# Fitting a helical minibinder to the sheet of a LIM zinc-binding protein

The site on this LIM zinc-binding domain-containing protein from Thermoproteaceae poses a mixed chemical problem. Its strands and loops present aromatic and greasy side chains, positive charges and exposed backbone groups. A binder has to cover the nonpolar surface without stranding polar atoms, and here a 79-residue minibinder approaches it with two helices and their adjoining loops.

Target: MFDRVKSLCVKKLMPIKCPYCGSAVIEAVKSWDMPKMGYHVTHYRCKTCGGLFNHYVGRGREFVLRVGLRKKTSA

Starting binder: SDIGDISPEELDIYSEALIEAAENGPPDVVKLMKESLARILRHALKNGSPRMRRRARRNLRKLVRKFPDYEGFRELLAS

In silico complex, binder last:
């Protein structure tokens, strides 16, 4: 849940965490823009559990979507 | 057991994000998004509230039109 205002925080859109395991140890794999919806999207891999997810930021919103469950493969 | 509770609004967002990603996003990510959304929709259709089930079927009909060659959506709609 977001608190009240993010403008005072210089737009740091909060620590991104793996939606599967909660780890902050994540790696950006690639990114692109979604001009129709107004988001910038980054595809992440969690280095702890291997989960794949997308992070979306735009239009004053920020959220993640799970886009695949990787098995617990270590690199 | 990793589906989690998704709201009807979040389901709409996921569907639209997939549709636009298919137009200009990385193909490997699009494939992953299709697979994940199909699992979410299957769970929603089986276990969701009446509101969630209606939203899931509405989104599923749209997804079958947009991705007619992806059997994961067609199979869910036919079941």
């Amino acid at each position: 849940m977001f608190d009240r205002v993010k403008s005072l925080c210089v737009k740091k859109l909060m620590p991104i965490k793996c939606p599967y395991c909660g780890s902050a140890v994540i790696e950006a794999v690639k990114s692109w823009d979604m001009p129709k919806m107004g988001y910038h999207v980054t595809h992440y891999r969690c280095k702890t559990c291997g989960g794949l997810f997308n992070h979306y930021v735009g239009r004053g919103r920020e959220f993640v979507l799970r886009v695949g469950l990787r098995k617990k493969t270590s690199a | 057991s990793d589906i989690g509770d998704i709201s009807p609004e979040e389901l709409d967002i996921y569907s639209e994000a997939l549709i636009e990603a298919a137009e200009n996003g990385p193909p490997d990510v699009v494939k992953l998004m299709k697979e994940s959304l199909a699992r979410i929709l299957r769970h929603a259709l089986k276990n969701g509230s009446p509101r969630m089930r209606r939203r899931a079927r509405r989104n599923l009909r749209k997804l079958v039109r947009k991705f007619p060659d992806y059997e994961g959506f067609r199979e869910l709609l036919a079941s």

Every structure here, and every rise, fall or lack of change in affinity, is computed rather than measured. Each candidate is built from the best design so far and compared with it.

## Helix 1 and its polar contacts

The first candidate, E23D, shortens a binder glutamate that forms a salt bridge with target Lys36. Predicted affinity is lower. Asp23 keeps the charge but only grazes the lysine, though that alone does not show the bridge is needed.

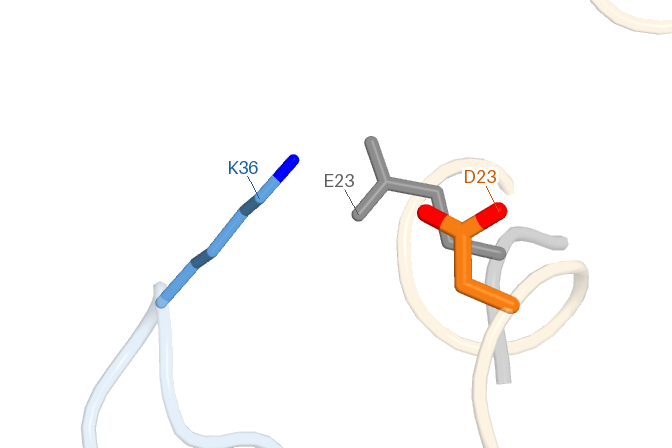
E23D beside Lys36, with the old side chain gray, the new one orange and target residues blue. Dashes in these pictures mark polar contacts in a single prediction; the text follows the consensus of the predictions, so the two can differ.

E20S/E23Q neutralizes that glutamate along with binder Glu20, which lies against target Met34 and Lys36 and hydrogen bonds to the backbone of Lys36 and Met37. The predicted effect is strongly negative, and no reliable binding mode emerges. Serine is probably too short to replace Glu20, but the two swaps cannot be separated.

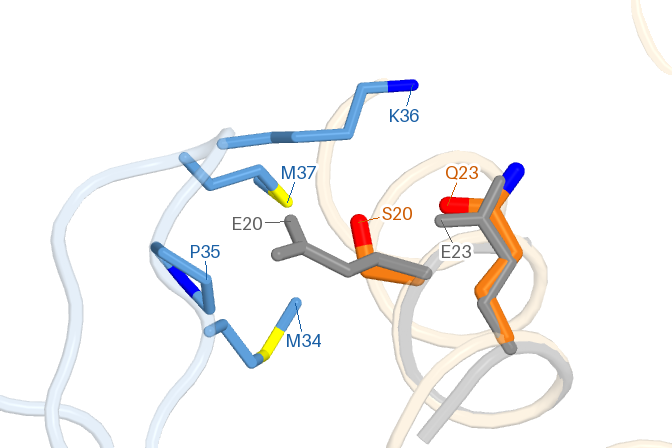
E20S/E23Q laid onto the earlier pose, near target Met34, Pro35, Lys36 and Met37.

Y14R/E23K reverses the charge at 23 and replaces binder Tyr14, which contacts target Leu65 and Arg66 and hydrogen bonds to the Arg66 backbone. This is predicted to impair binding severely. The complex cannot be modelled with confidence. Repulsion between the new lysine and target Lys36 is plausible, although this pair leaves the cause open.

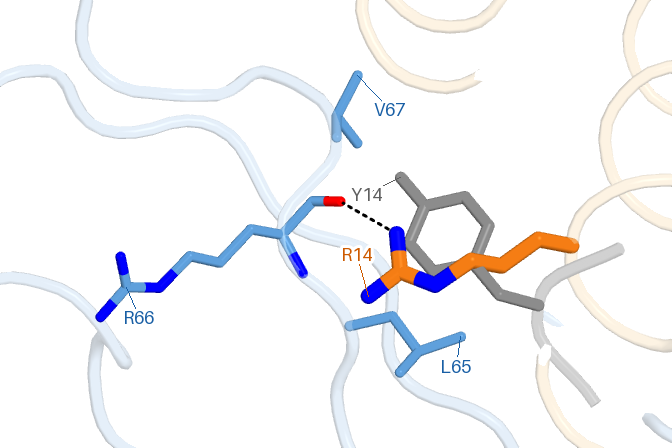
Y14R with target Leu65, Arg66 and Val67.

## Where the two helices meet the sheet

In helix 2, S36H replaces a serine that touches target Val67 and hydrogen bonds to the Arg66 backbone. Predicted affinity is higher, and His36 is carried forward. The ring rests against both Arg66 and Val67, so broader coverage of the strand probably outweighs the hydrogen bond, which is absent from this model.

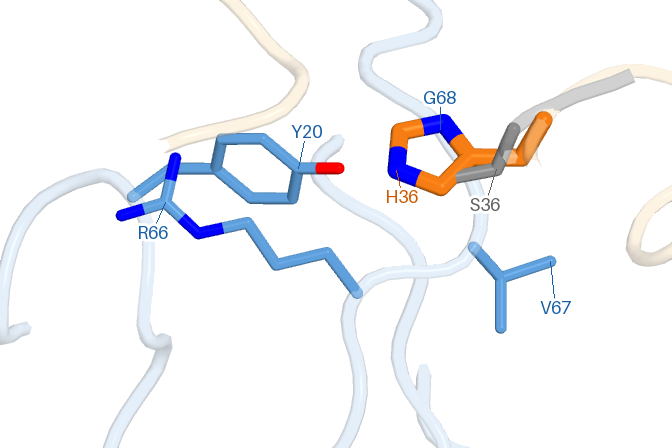
S36H among target Tyr20, Arg66, Val67 and Gly68.

E20R/N24I alters the binder glutamate that grips the target's Lys36–Met37 backbone, plus an asparagine that skims target Trp32, Asp33 and Pro35. The result is a large predicted loss. The binder shifts: both new residues lean on Trp32, and Arg20 hydrogen bonds to the Asp33 backbone. The Glu23 salt bridge and Tyr14 hydrogen bond disappear. Arginine cannot accept hydrogen bonds as glutamate does, which may contribute to the move.

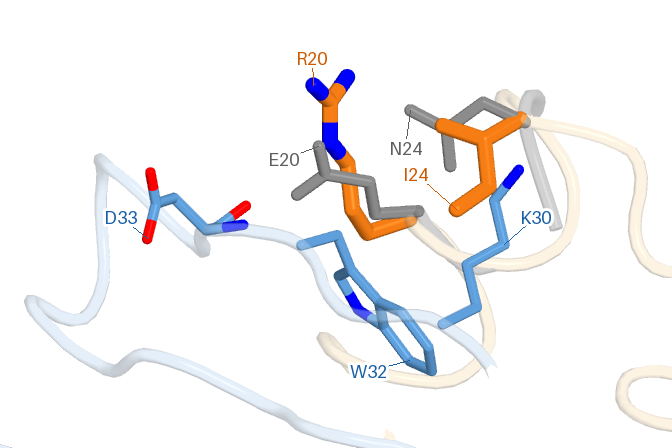
E20R/N24I with target Lys30, Trp32 and Asp33, the old binder laid onto the new pose.

V29T puts a hydroxyl in place of a methyl on the binder valine that sits against target Trp32 and His43. It is expected to reduce affinity sharply, and the model finds no dependable placement. Since the two side chains have nearly the same shape, burying a polar group against those rings is the likely cost.

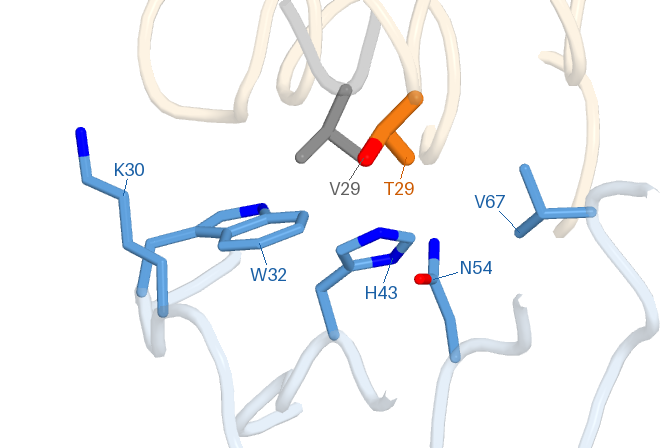
V29T near target Lys30, Trp32, His43, Asn54 and Val67.

A17I enlarges a helix 1 alanine that touches target Tyr56. This is predicted to improve binding, and it joins His36 in the best design so far. Ile17 reaches target Met34, Met37, Tyr56 and Phe63, apparently filling a hydrophobic hollow that alanine leaves open. The gain comes even though binder Ile13 and Glu16 lose their contacts with Phe63 and Met37.

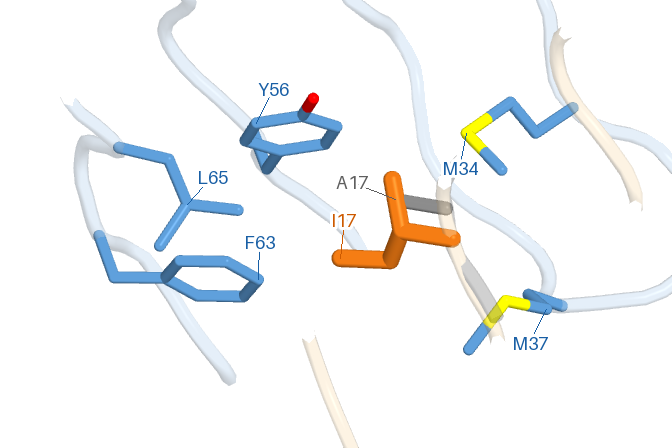
A17I among target Met34, Met37, Tyr56, Phe63 and Leu65.

## The N-terminus and the flanks of the helices

S1A/D2T changes the start of the binder, where Ser1 hydrogen bonds through its backbone to target Arg66, and Asp2 bonds to target Tyr20 through both backbone and side chain. Predicted affinity is much lower. Ala1 has no lasting contact and Thr2 only brushes Arg66. The pair seems to release a polar tether, with neither swap individually to blame.

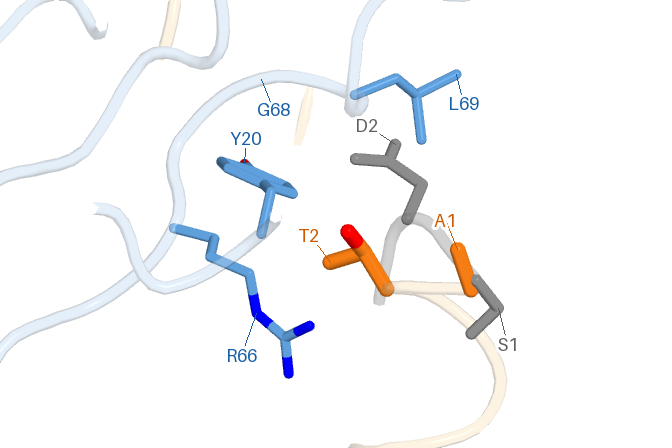
S1A/D2T near target Tyr20, Arg66, Gly68 and Leu69.

E23A removes the binder's salt bridge to target Lys36 altogether. Predicted affinity is essentially unchanged, so Glu23 stays. Ala23 makes no stable contact, while binder Ile13 and Glu16 regain theirs. The bridge looks dispensable in this design, which means its loss is a poor explanation for the earlier E23D result.

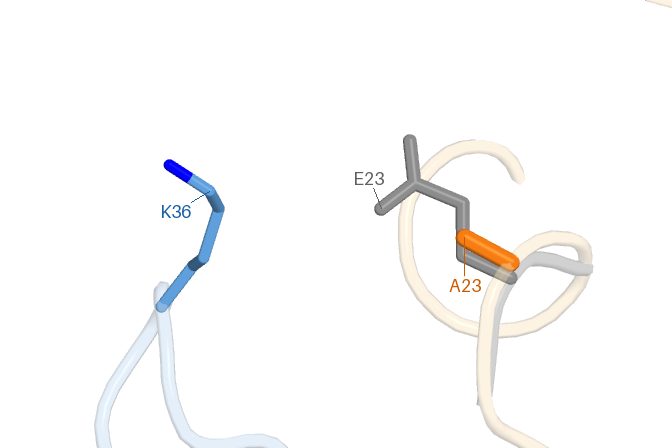
E23A beside target Lys36.

Y14R/N24T replaces the binder tyrosine at target Leu65 and the Arg66 backbone, and the asparagine lightly touching target Trp32 through Pro35. The predicted effect is positive, and both swaps are kept. Arg14 preserves the tyrosine's contacts, while Thr24 adds a hydrogen bond to the target Asp33 backbone. That bond may help, but neither swap is tested alone. Arginine's acceptability here casts more suspicion on E23K in the earlier pair, although the background differs.

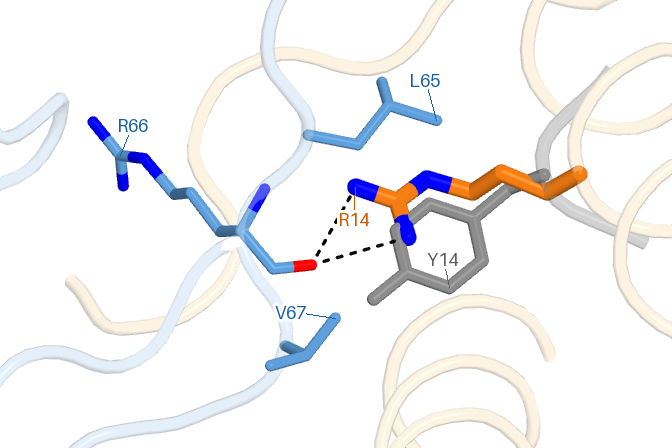
Y14R with target Leu65, Arg66 and Val67.

G25T/H36V changes a loop glycine that grazes target Trp32, and the binder histidine, which now hydrogen bonds to the Arg66 backbone as well as covering Arg66 and Val67. The pair is expected to reduce affinity. Thr25 meets Trp32 and Val36 meets Val67 and Leu69, but position 36 lets go of Arg66. Binder Asp2 and Glu20 each lose a hydrogen bond too. The added packing apparently cannot make up for this.

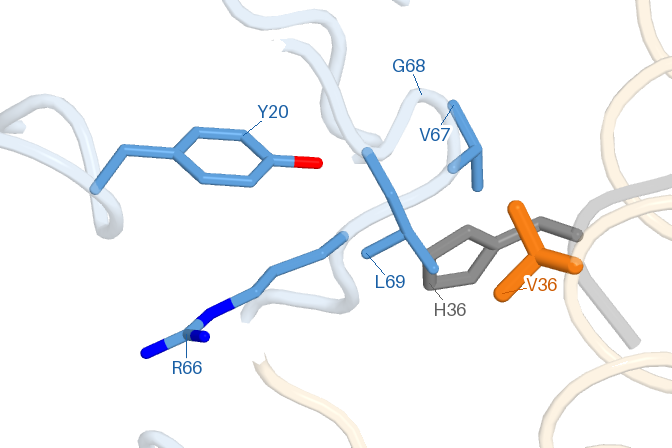
H36V among target Tyr20, Arg66, Val67, Gly68 and Leu69.

E9D shortens a helix 1 glutamate that has no persistent contact with the target. The predicted effect is neutral and the swap is not kept. Asp9 also stays clear, as fits a position outside the interface.

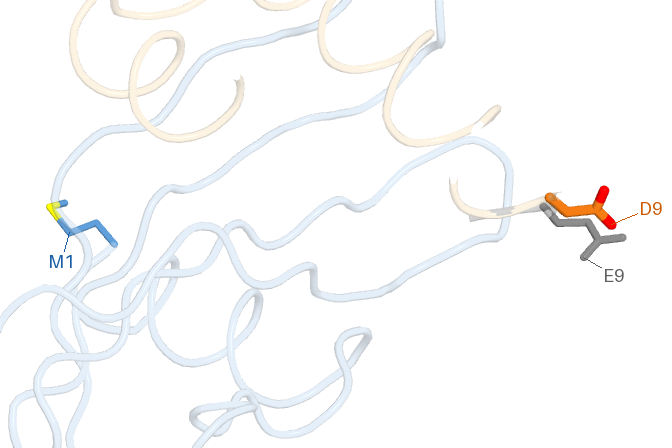
E9D with target Met1.

S1L/M33L alters two binder residues that now make only glancing contacts, Ser1 with target Arg66 and Met33 with target Asn54, Tyr56 and Val67. There is a predicted loss. Leu1 remains marginal and Leu33 settles against Val67, while binder Thr24 loses its hydrogen bond to Asp33. A branched residue at 33 might nudge the helices, but the contacts give no clear cause.

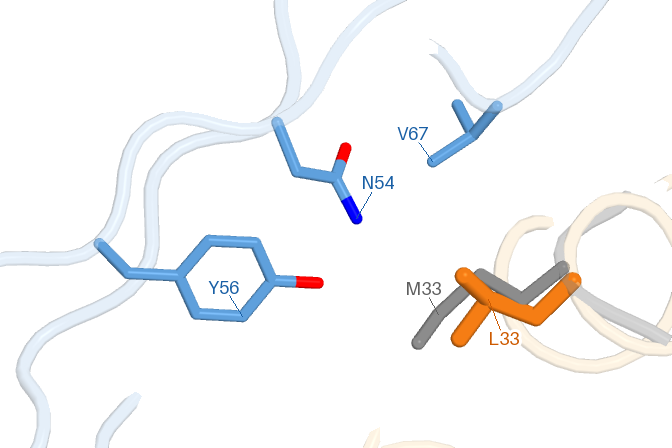
M33L near target Asn54, Tyr56 and Val67.

## The methionine loop and the aromatic patches

R14K/E20Y changes the binder arginine at target Leu65 and Arg66, and the glutamate bonded to the target's Lys36–Met37 backbone. Predicted affinity is lower. Lys14 keeps the Arg66 hydrogen bond but leaves Leu65. The new tyrosine lies against Met37 without making either of the glutamate's hydrogen bonds. Either loss could account for the drop.

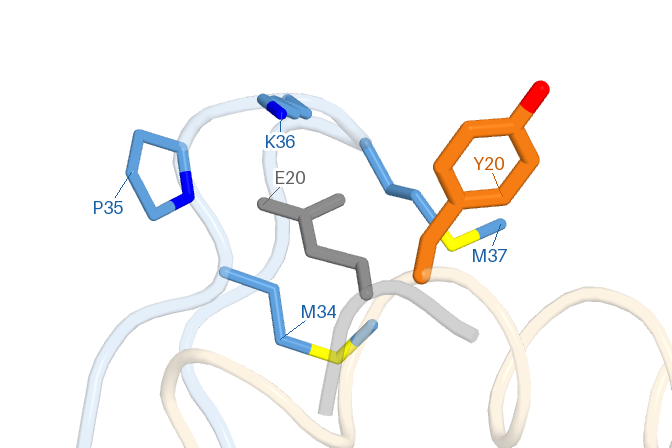
E20Y beside target Met34, Pro35, Lys36 and Met37.

I17Y brings an aromatic ring to the binder position nestled among target Met34, Met37, Tyr56 and Phe63. It is predicted to impair binding. Tyr17 keeps those partners and adds target Tyr39 and Leu65, yet binder Asp2 loses its backbone bond to target Tyr20. The ring may be too bulky for the hollow, so touching more residues need not mean fitting better.

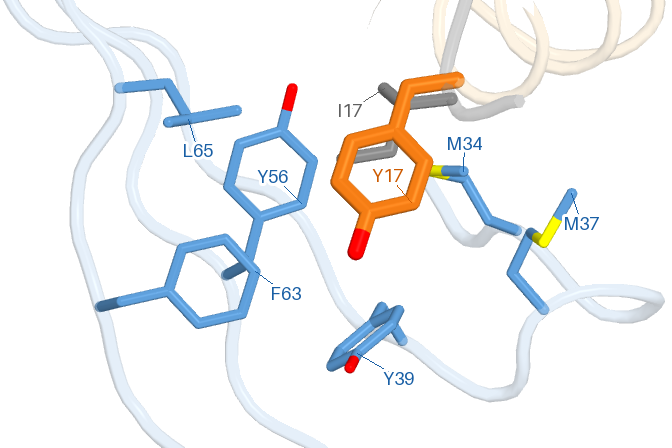
I17Y among target Met34, Met37, Tyr39, Tyr56, Phe63 and Leu65.

I17N/T24N replaces the same isoleucine and the binder threonine bonded to the target Asp33 backbone. Predicted affinity is far lower. Asn24 keeps that bond, whereas Asn17 holds only Met34 and Tyr56. The Asp2 backbone bond and the packing of His36 against Arg66 also go. An amide in a greasy hollow is the likelier problem, though it is not isolated here.

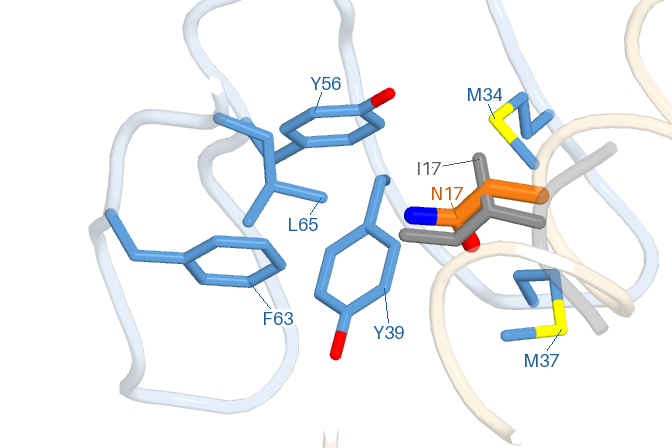
I17N among target Met34, Met37, Tyr39, Tyr56, Phe63 and Leu65.

V29I lengthens the binder valine lying against target Trp32 and His43. Predicted affinity barely moves, and valine stays. Ile29 keeps both contacts and also reaches target Lys30. Taken with V29T, this suggests that nonpolar character matters more here than a little extra size.

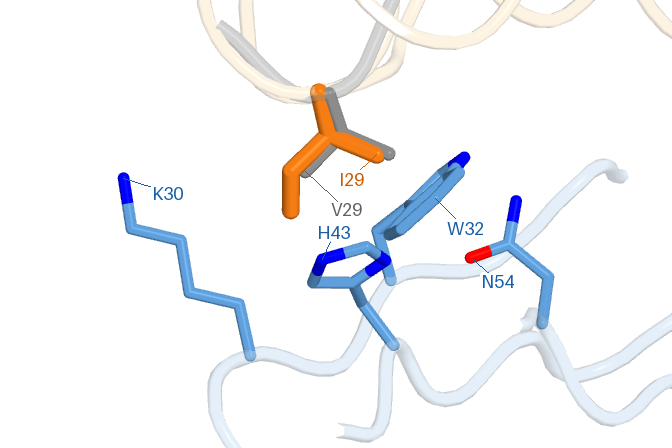
V29I near target Lys30, Trp32, His43 and Asn54.

P26L replaces the proline in the binder's loop between the helices, which rests on target Lys30 and Trp32. The predicted loss is large. Leu26 retains only Trp32, and the hydrogen bonds from binder Thr24 and the Asp2 backbone vanish. Proline probably supplies a rigid turn as well as a contact surface.

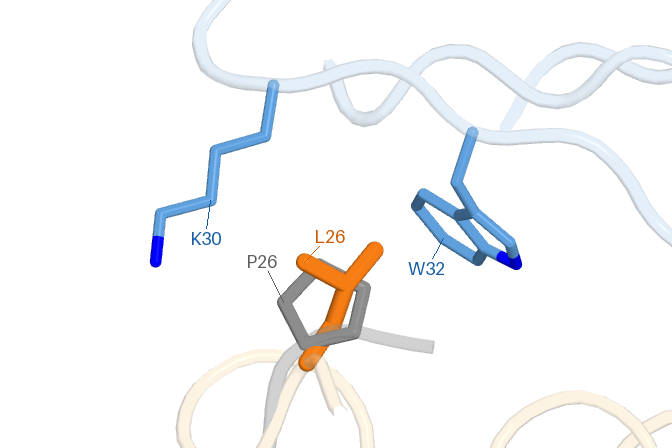
P26L beside target Lys30 and Trp32.

I17A restores the original alanine in place of the binder isoleucine contacting target Met34, Met37, Tyr56 and Phe63. This is expected to reduce affinity greatly. Ala17 touches Met34 and Tyr56 but misses the others, and the Asp2 backbone bond is lost again. The single reversal supports the idea that this hollow needs filling.

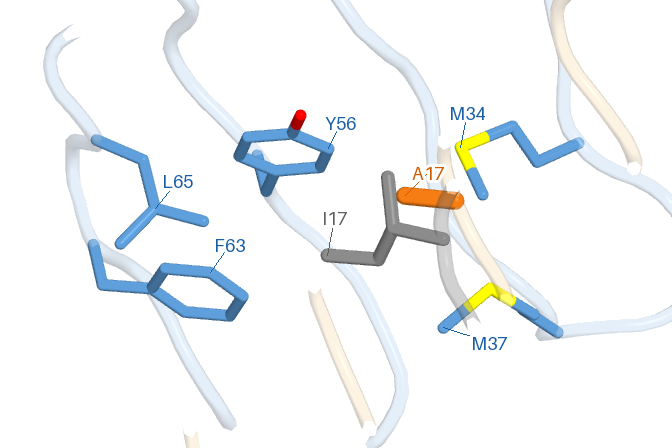
I17A among target Met34, Met37, Tyr56, Phe63 and Leu65.

## The whole interface

The best design overall carries Y14R/A17I/N24T/S36H. Its predicted affinity is far higher than that of the starting binder, and its interface is modelled with confidence.

Final binder: SDIGDISPEELDIRSEILIEAAETGPPDVVKLMKEHLARILRHALKNGSPRMRRRARRNLRKLVRKFPDYEGFRELLAS

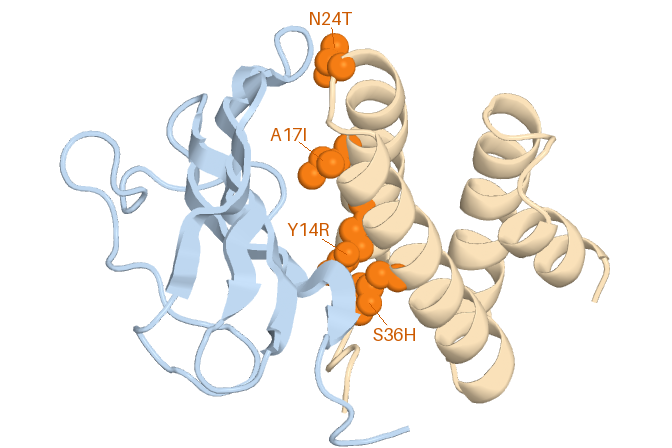
The final complex, with the target pale blue, the binder pale orange and side chains that differ from the start as orange spheres.

The predictions favor a medium-sized, branched hydrophobe at binder position 17, where isoleucine fits among target Met34, Met37, Tyr56 and Phe63. Around target Trp32, they favor proline at 26 and valine or isoleucine at 29. At binder position 36 they favor histidine, which covers target Arg66 and Val67 and can still hydrogen bond.

Polar contacts surround this core. Binder Glu20 holds the target's Lys36–Met37 backbone, Arg14 the Arg66 backbone, Thr24 the Asp33 backbone, and Asp2 target Tyr20. These look worth preserving, though the evidence comes from paired swaps. The salt bridge from binder Glu23 appears optional, and the one from Asp28 to target Lys30 is untested.

The predictions argue against a tiny or bulky residue at 17, and probably a polar one too. They also disfavor a hydroxyl at 29, leucine for the loop proline, aspartate at 23, and combinations that give up Glu20 or the N-terminal tether.